The target was a DUF3037 domain-containing protein from Bacteroidota.

Target sequence: MQEKNLYEYAIIRLLPNVEREEFLNVGLILFCKHKKFIKVAFEVDENRLKAFATIDVDFIKRNLLAFQQIANADKDAGLVATFDLPSRFRWLTAMRSSMIQTSRPHPGMCADLEKTFDRIYAQLVSQMEE

Starting nanobody (numbered sequentially, not by an antibody scheme): QVQLVESVGGLVQPGDSLRLSCAASGPTFSFVDMAWFRQVPGKEREFVSHIGLLDLTYYADSVEGRFTISRDSAKRTVYLQMNTLAPEDTAAYYCAASSMFGLNNPRAEYYKSWGQGTLVTVSS

A model of the two together, with the target as the first chain:
Amino acid sequence: MQEKNLYEYAIIRLLPNVEREEFLNVGLILFCKHKKFIKVAFEVDENRLKAFATIDVDFIKRNLLAFQQIANADKDAGLVATFDLPSRFRWLTAMRSSMIQTSRPHPGMCADLEKTFDRIYAQLVSQMEE
Amino acid sequence: QVQLVESVGGLVQPGDSLRLSCAASGPTFSFVDMAWFRQVPGKEREFVSHIGLLDLTYYADSVEGRFTISRDSAKRTVYLQMNTLAPEDTAAYYCAASSMFGLNNPRAEYYKSWGQGTLVTVSS
Repeated sequence: MQEKNLYEYAIIRLLPNVEREEFLNVGLILFCKHKKFIKVAFEVDENRLKAFATIDVDFIKRNLLAFQQIANADKDAGLVATFDLPSRFRWLTAMRSSMIQTSRPHPGMCADLEKTFDRIYAQLVSQMEE
Repeated sequence: QVQLVESVGGLVQPGDSLRLSCAASGPTFSFVDMAWFRQVPGKEREFVSHIGLLDLTYYADSVEGRFTISRDSAKRTVYLQMNTLAPEDTAAYYCAASSMFGLNNPRAEYYKSWGQGTLVTVSS
């Protein structure tokens, strides 16, 4: 029998002006405690973003990097990056006053975490080519 | 779609250095990860190097310490500096780009755009 893994994912959101509560979906985070798995990837439609708000590309990149570094426990990413993996995931998905936020976490079961990440990313984040 | 054009490779001696460049055209360079892959005939493409968010770099174990990836955003160009070349480095080298960025473990299927490849031969 194929082993199943309990995972949680959340959609990563970019809010250029947090007070307006308007957002674009820009990525995915997926977490599995038992496999010590966390994966983050981003995709930003620059044309939609520019039509949506006046943007500072470097500032957005710094915020996305900070999110990724905390998820991956990068030693240069400050105090939260030193927390254990479940605590980092809970912190990242609970943020509500940052330019980078998430949907609520969504649980699931899977045999292959990488393939599941790719499937969910393709469904919910990927930009369709025109 | 992003178009990628690699520089001309070459034939070199063991221990030599060679620098490849890859010019990108199109509007997508701001939120794009860039990578180099290589392929020996009869084998799958092998990851070589990746440059991502805020120019963070990653290397395959086989090239770490010898190869350096870099990027010049103003020129829309990515570079691969290859030092201390050995016959094992002989391959077709491909530049690749992905709108999916922030990856720690990039795989070839994540890259939507590819150059045509350029041959690097290190004599034995």

All structures and all effects on binding described here were computed rather than measured.

## Round 1

The Tyr110Ser/Lys112Leu variant of the binder lost much of its predicted affinity. In CDR3, Tyr110 had hydrogen-bonded to target Lys39 and Asp118 and rested against the latter, while binder Lys112 had no stable contact. The variant could not be placed reliably on the target. Serine was probably too short to replace tyrosine, although the changes were not tested separately.

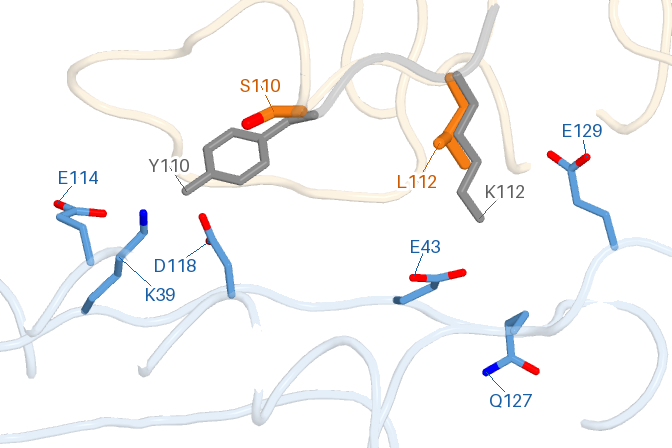
Tyr110Ser and Lys112Leu overlaid on the parent pose near target Lys39, Glu114 and Asp118, with old side chains gray, new ones orange and target residues blue. Here and below, any dashes link polar atoms that lie close in one sampled model; only those that persist from model to model count as bonds in the text.

## Round 2

Introducing Ser99Gly and Gly102Arg produced a large decline in predicted binding. Binder Ser99 had hydrogen-bonded to target Glu43, and the backbone of binder Gly102 to target Gln68. Removing the hydroxyl or adding a long, charged side chain could have disturbed CDR3, but no dependable structure emerged to distinguish these possibilities.

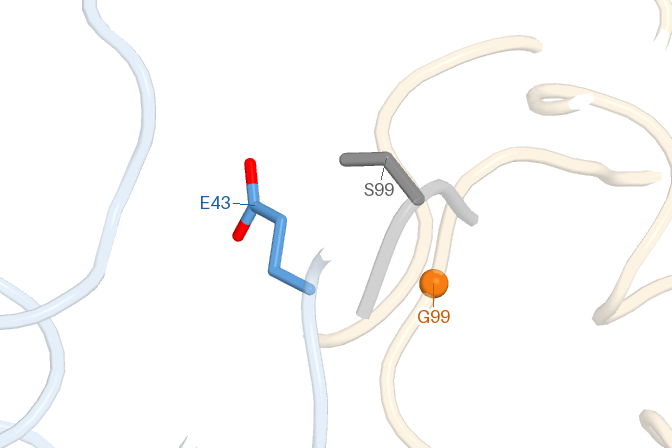
Ser99Gly overlaid on the parent pose beside target Glu43.

## Round 3

Carrying Leu54Ile and Ser99Asp, the binder was predicted to attach far less firmly. Its CDR2 Leu54 had lain against target Lys61, Arg62 and Leu65. The variant's position was uncertain, but Asp99 would have brought a negative charge next to target Glu43, making repulsion a plausible contributor.

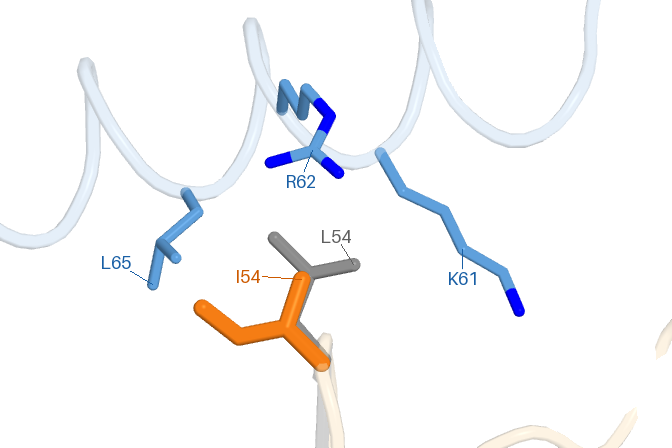
Leu54Ile overlaid on the parent pose near target Lys61, Arg62 and Leu65.

## Round 4

The Leu53Gln/Met100Tyr/Tyr110Arg variant suffered a large loss of computed affinity. Binder Leu53 had contacted target Lys61, Leu64 and Leu65, and binder Met100 had contacted target Ala41 and Tyr121. No clear binding mode remained. Added polarity and bulk may have spoiled these largely nonpolar contacts, and Arg110 may have been repelled by target Lys39.

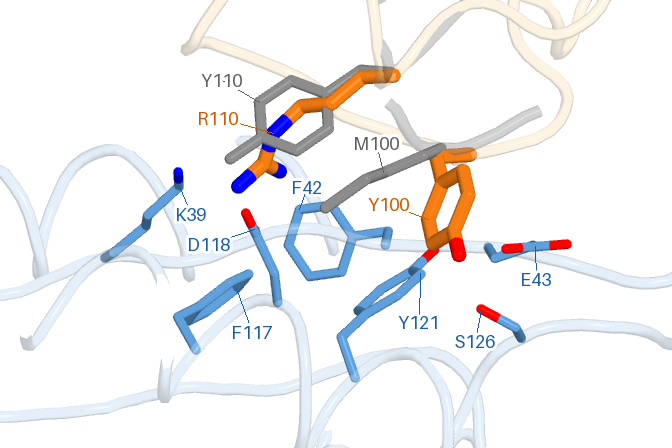
Met100Tyr and Tyr110Arg overlaid on the parent pose near target Lys39, Asp118 and Tyr121.

## Round 5

Introducing Thr28Asn and Phe101Leu improved predicted binding, and this variant became the parent sequence. In CDR1, Thr28 had made no lasting contact, whereas Asn28 hydrogen-bonded to the backbone of target Val44 and Glu46, a role suited to an amide.

Binder Leu101 kept its backbone hydrogen bond and packing with target Phe42 but gave up phenylalanine's contacts with target Glu43, Val44 and Leu64. Binder Leu53 now also reached Phe42, while binder Arg107 lost both its salt bridge to target Glu114 and its unfavorable proximity to target Lys39. The new hydrogen bonds offered a plausible explanation, but neither change could be credited alone.

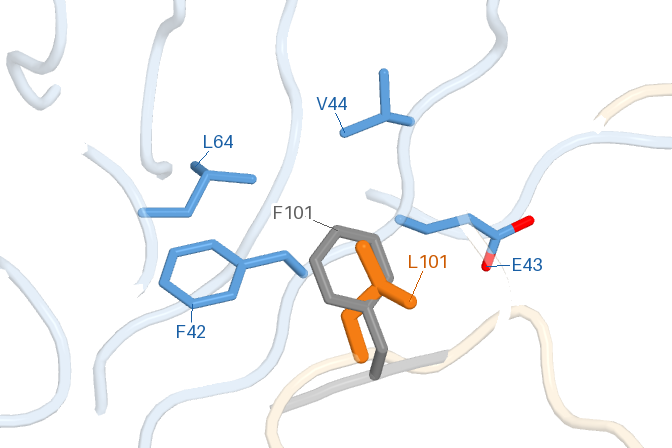
Phe101Leu with target Phe42, Glu43, Val44 and Leu64.

## Round 6

With Ser30Thr and Gly102Ala, the binder was expected to hold the target much less firmly than the new parent sequence did. Binder Ser30 had hydrogen-bonded to target Glu46 and, through its backbone, to target Lys61; binder Gly102 had bonded to target Gln68. Each change added only a methyl group, yet no reliable complex was obtained. The contacts did not explain so large an effect.

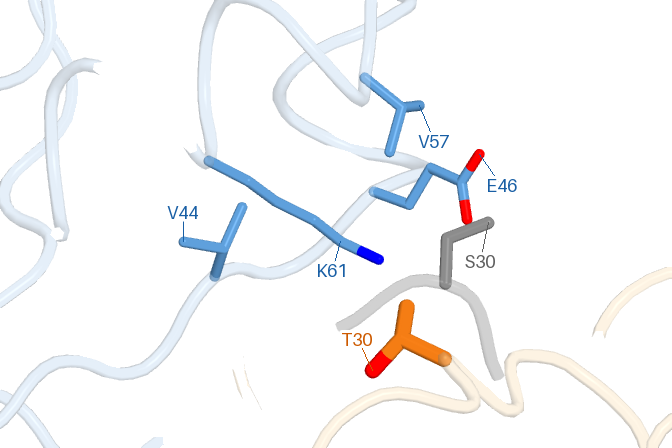
Ser30Thr overlaid on the parent pose near target Glu46, Val57 and Lys61.

## Round 7

The Ser30Asp/Phe31Leu/Leu53Glu variant showed sharply lower predicted affinity. Binder Phe31 had nestled among target Val44, Glu46, Val57, Ile60 and Lys61, a site leucine might fill less fully. No trustworthy pose was found, but the parent geometry suggested two further costs: Asp30 would face the like charge of target Glu46, and Glu53 would meet nonpolar target Phe42, Leu64 and Leu65.

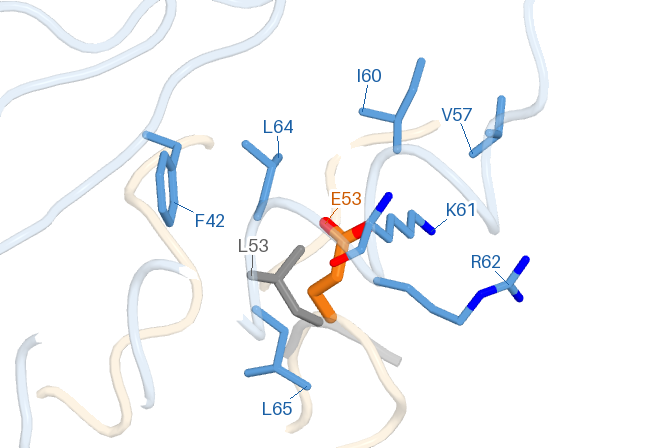
Leu53Glu overlaid on the parent pose near target Phe42, Lys61, Leu64 and Leu65.

## Round 8

Introducing Ser30Gln, Leu53Tyr and Gly102Pro led to a steep decline in modelled binding. The binder's placement was unresolved. Its larger residues at 30 and 53 may have crowded the target helix around Lys61, while proline would have constrained the CDR3 backbone where it had hydrogen-bonded to target Gln68.

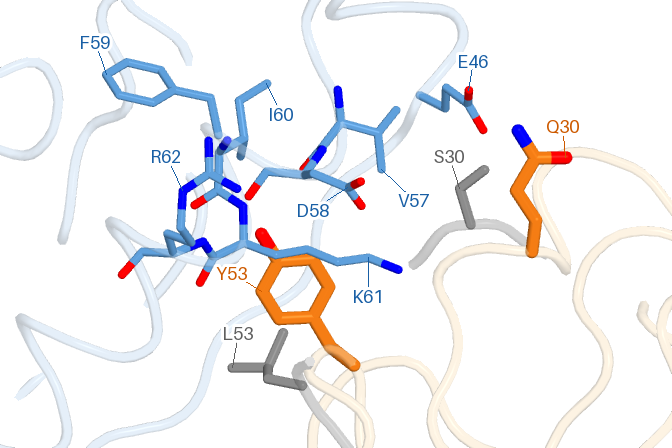
Leu53Tyr and Ser30Gln overlaid on the parent pose near target Glu46, Val57 and Lys61.

## Round 9

Carrying Ser30Arg and Tyr110Phe, the binder was predicted to attach much more weakly. Phenylalanine lacked the hydroxyl with which tyrosine could bond to target Lys39 and Asp118. Arginine complemented the charge of target Glu46 but may have been too long for the serine site. Without a credible pose, both explanations remained tentative.

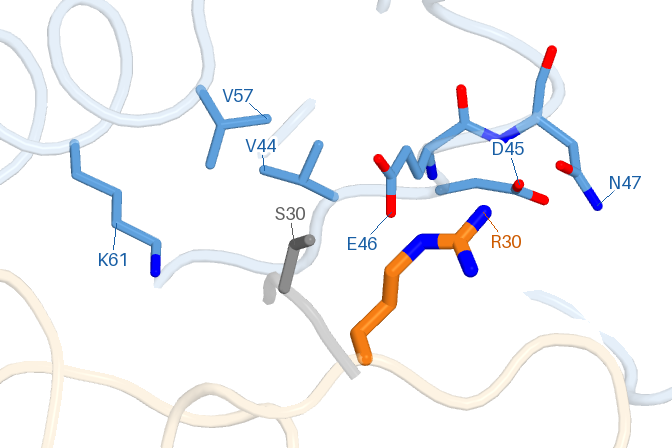
Ser30Arg overlaid on the parent pose near target Asp45, Glu46 and Lys61.

## Round 10

The Phe31Leu/Gly102Glu variant lost a great deal of computed affinity. The binder shifted, leaving its Leu31 without a steady partner and its Glu102 only grazing target Lys39, Val40 and Gln68. Binder Asn28 lost its hydrogen bond to target Val44, and binder Ser30 lost those to target Glu46 and Lys61. This suggested that the Phe31 ring had helped seat CDR1, although Glu102 could also have driven the shift.

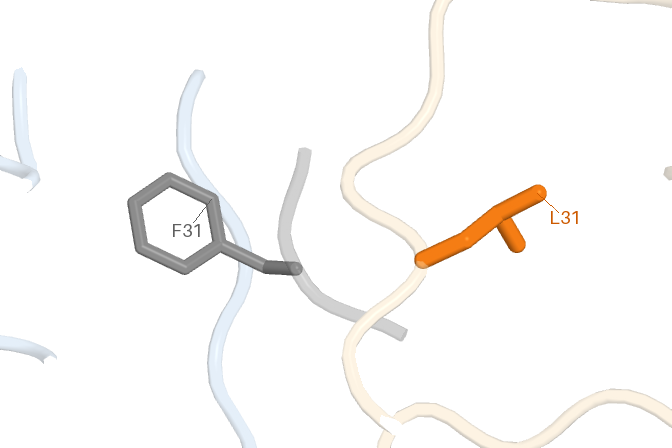
Phe31Leu with the parent binder overlaid on the new pose, where no target residue was near enough to draw.

## Round 11

Introducing Leu53Ile, Leu54Phe and Asn104Ala gave a large drop in predicted binding. The two binder leucines had together covered target Phe42, Lys61, Arg62, Leu64 and Leu65, whereas binder Asn104 had only brushed target Asn72. The variant had no well-defined pose. Both CDR2 replacements remained hydrophobic, so their shape may have been at fault.

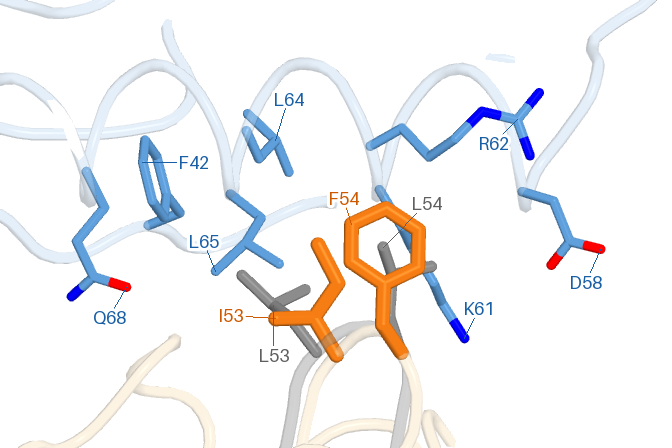
Leu53Ile and Leu54Phe overlaid on the parent pose near target Phe42, Lys61, Arg62 and Leu65.

## Round 12

With Ser30Glu, Leu53Glu and Met100Ile, the binder was expected to attach far less firmly. No convincing complex resulted. As in round 7, acidic side chains would have faced target Glu46 and the nonpolar patch around target Leu64. Branched isoleucine may also have fitted target Ala41 and Tyr121 less well than flexible methionine.

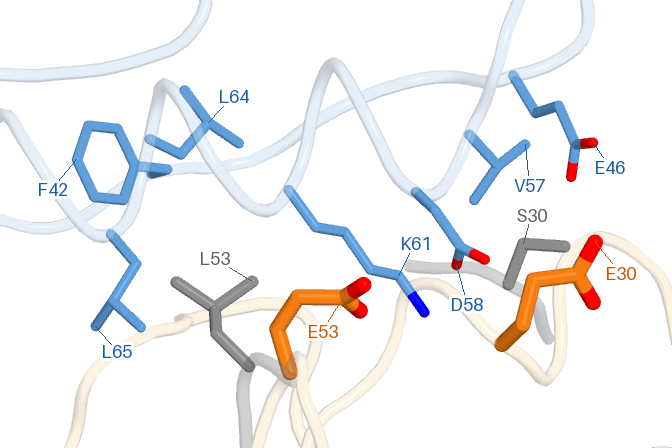
Leu53Glu and Ser30Glu overlaid on the parent pose near target Phe42, Glu46, Leu64 and Leu65.

## Round 13

The Gly102Leu/Tyr111Phe variant gained predicted affinity and became the parent sequence. Binder Leu102 packed against target Ala41, supplying a nonpolar side chain where glycine had none. The backbone hydrogen bond to target Gln68 passed from binder position 102 to Leu101. Binder Leu103 settled against target Gln68 and Asn72, while binder Leu53 lost contact with target Phe42.

Neither residue at binder position 111 engaged the target steadily, so Leu102 was the likelier contributor, though it was not isolated. Glycine was evidently dispensable: the earlier replacements, all accompanied by other changes, had been charged or smaller than leucine.

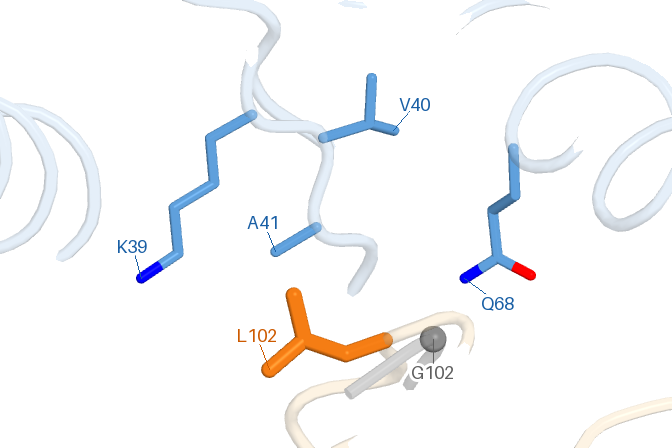
Gly102Leu with target Lys39, Val40, Ala41 and Gln68.

## Round 14

Introducing Val32Leu, Leu54Glu and Leu56Tyr improved computed binding, and all three changes entered the parent sequence. Binder Leu56 had only skimmed target Leu65 and Gln69. Tyr56 lay against target Leu65 and Asp74 and hydrogen-bonded to Asp74, its ring and hydroxyl suiting this mixed surface.

Binder Glu54 preserved the packing with target Lys61, Arg62 and Leu65, although it approached the like charge of target Asp58. Binder position 32 made no stable contact before or after. Tyr56 provided the clearest structural gain, but its share of the improvement was not established.

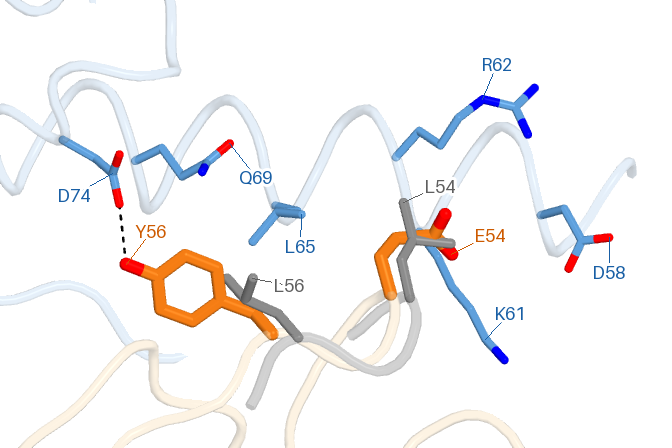
Leu54Glu and Leu56Tyr with target Asp58, Lys61, Arg62, Leu65 and Asp74.

## Round 15

Carrying Leu53Phe and Leu103Asp, the binder was predicted to hold on much less firmly. Phe53 still touched target Lys61 and Leu64 but no longer Leu65. Asp103 kept contact with target Gln68 and hydrogen-bonded to target Asn72, but lost leucine's packing against Gln69 and Asn72. Binder Ser30 also lost its bond to target Glu46, and binder Glu54 drew away from target Asp58 and Arg62. The new hydrogen bond apparently did not offset the poorer fit.

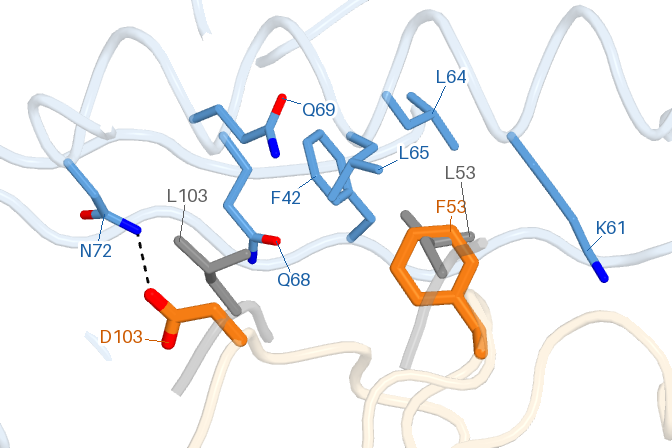
Leu53Phe and Leu103Asp with target Lys61, Leu64, Leu65, Gln68 and Asn72.

## Round 16

The Asn28Ser/Leu101Tyr variant had far lower modelled affinity. Ser28 scarcely reached target Asp45 and Glu46 and lacked asparagine's bonds to the target backbone, probably because it was shorter. Tyr101 retained the interactions with target Phe42 and Gln68. Nearby, binder Ser99 gained a hydrogen bond to target Glu43, while binder Met100 lost contact with target Phe117, so either loop could have contributed.

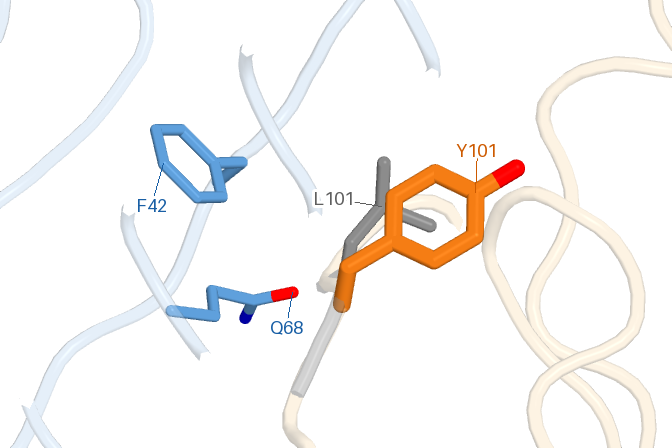
Leu101Tyr with target Phe42 and Gln68.

## Round 17

Introducing Ser30Ala, Leu101Phe and Leu103Phe brought a large decline in predicted binding. Ala30 kept the backbone bond to target Lys61 but had no hydroxyl for target Glu46. Phe101 remained paired with target Phe42 but lost the backbone bond to target Gln68. Phe103 extended leucine's contacts to target Asp74, which seemingly did not compensate for the missing hydrogen bonds.

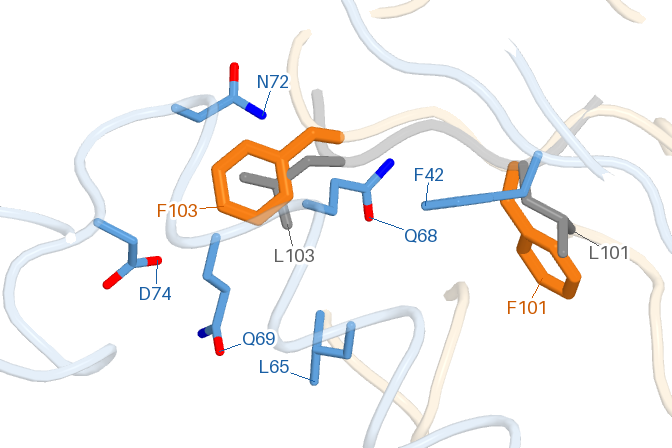
Leu101Phe and Leu103Phe with target Phe42, Gln68, Asn72 and Asp74.

## Round 18

With Ser30Asn and Phe31His, the binder was expected to attach far more weakly. Binder Phe31 had occupied a largely hydrophobic site formed by target Val44, Glu46, Leu49, Val57 and Lys61. The more polar histidine probably suited it poorly, and Asn30 may have disturbed the bond to target Glu46, although the complex could not be modelled with confidence.

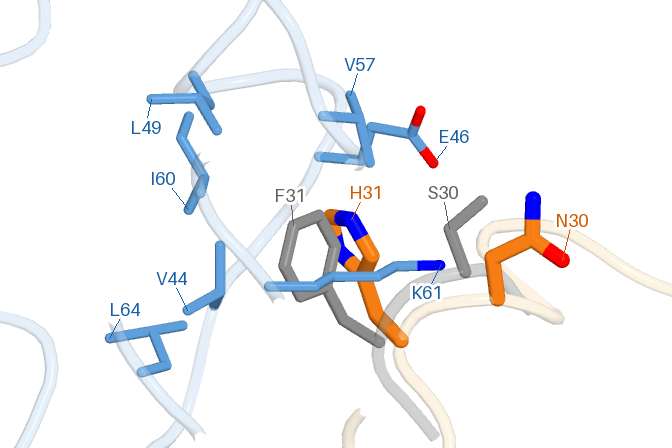
Phe31His and Ser30Asn overlaid on the parent pose near target Val44, Glu46, Leu49 and Val57.

## Final design and target preferences

The best design came from round 14 and was predicted to bind far better than the starting nanobody. It carried Thr28Asn, Val32Leu, Leu54Glu, Leu56Tyr, Phe101Leu, Gly102Leu and Tyr111Phe.

Final sequence: QVQLVESVGGLVQPGDSLRLSCAASGPNFSFLDMAWFRQVPGKEREFVSHIGLEDYTYYADSVEGRFTISRDSAKRTVYLQMNTLAPEDTAAYYCAASSMLLLNNPRAEYFKSWGQGTLVTVSS

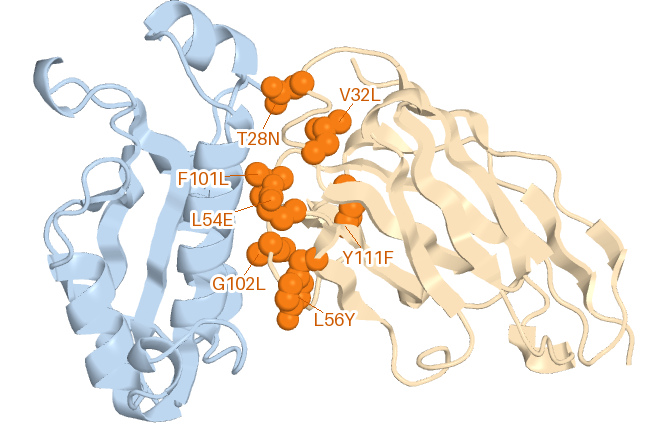
The final complex, with the target pale blue, the binder pale orange and side chains that differ from the start shown as orange spheres.

Because every round combined changes, the preferences at individual positions were inferred. In CDR1, the predictions favored an amide at 28 to reach the backbone of target Val44 and Glu46, a small hydroxyl-bearing serine at 30 for target Glu46, and phenylalanine at 31 for the hydrophobic site around target Val57. In CDR2, they favored leucine at 53 against target Leu64 and Leu65, and tyrosine at 56 to reach target Asp74. Binder position 54 accommodated either leucine or glutamate along target Lys61 and Arg62.

In CDR3, the predictions favored Ser99 beside target Glu43, followed by a nonpolar, nonaromatic stretch of Met100, Leu101, Leu102 and Leu103. This stretch covered target Ala41, Phe42, Phe117, Tyr121 and the helix around Gln68, with the binder backbone at 101 bonding to Phe42 and Gln68. Binder Arg107 supplied a positive charge for target Glu114 and Asp118, and binder Tyr110 a hydroxyl for target Lys39 and Asp118.

The predictions argued against acidic residues facing target Glu43 or Glu46, polar or aromatic replacements for binder Leu53, and any of the tested replacements for binder Ser30, Phe31 or Tyr110. Overall, they favored added packing that left the hydrogen bonds of CDR1 and the backbone pairing with target Phe42 intact.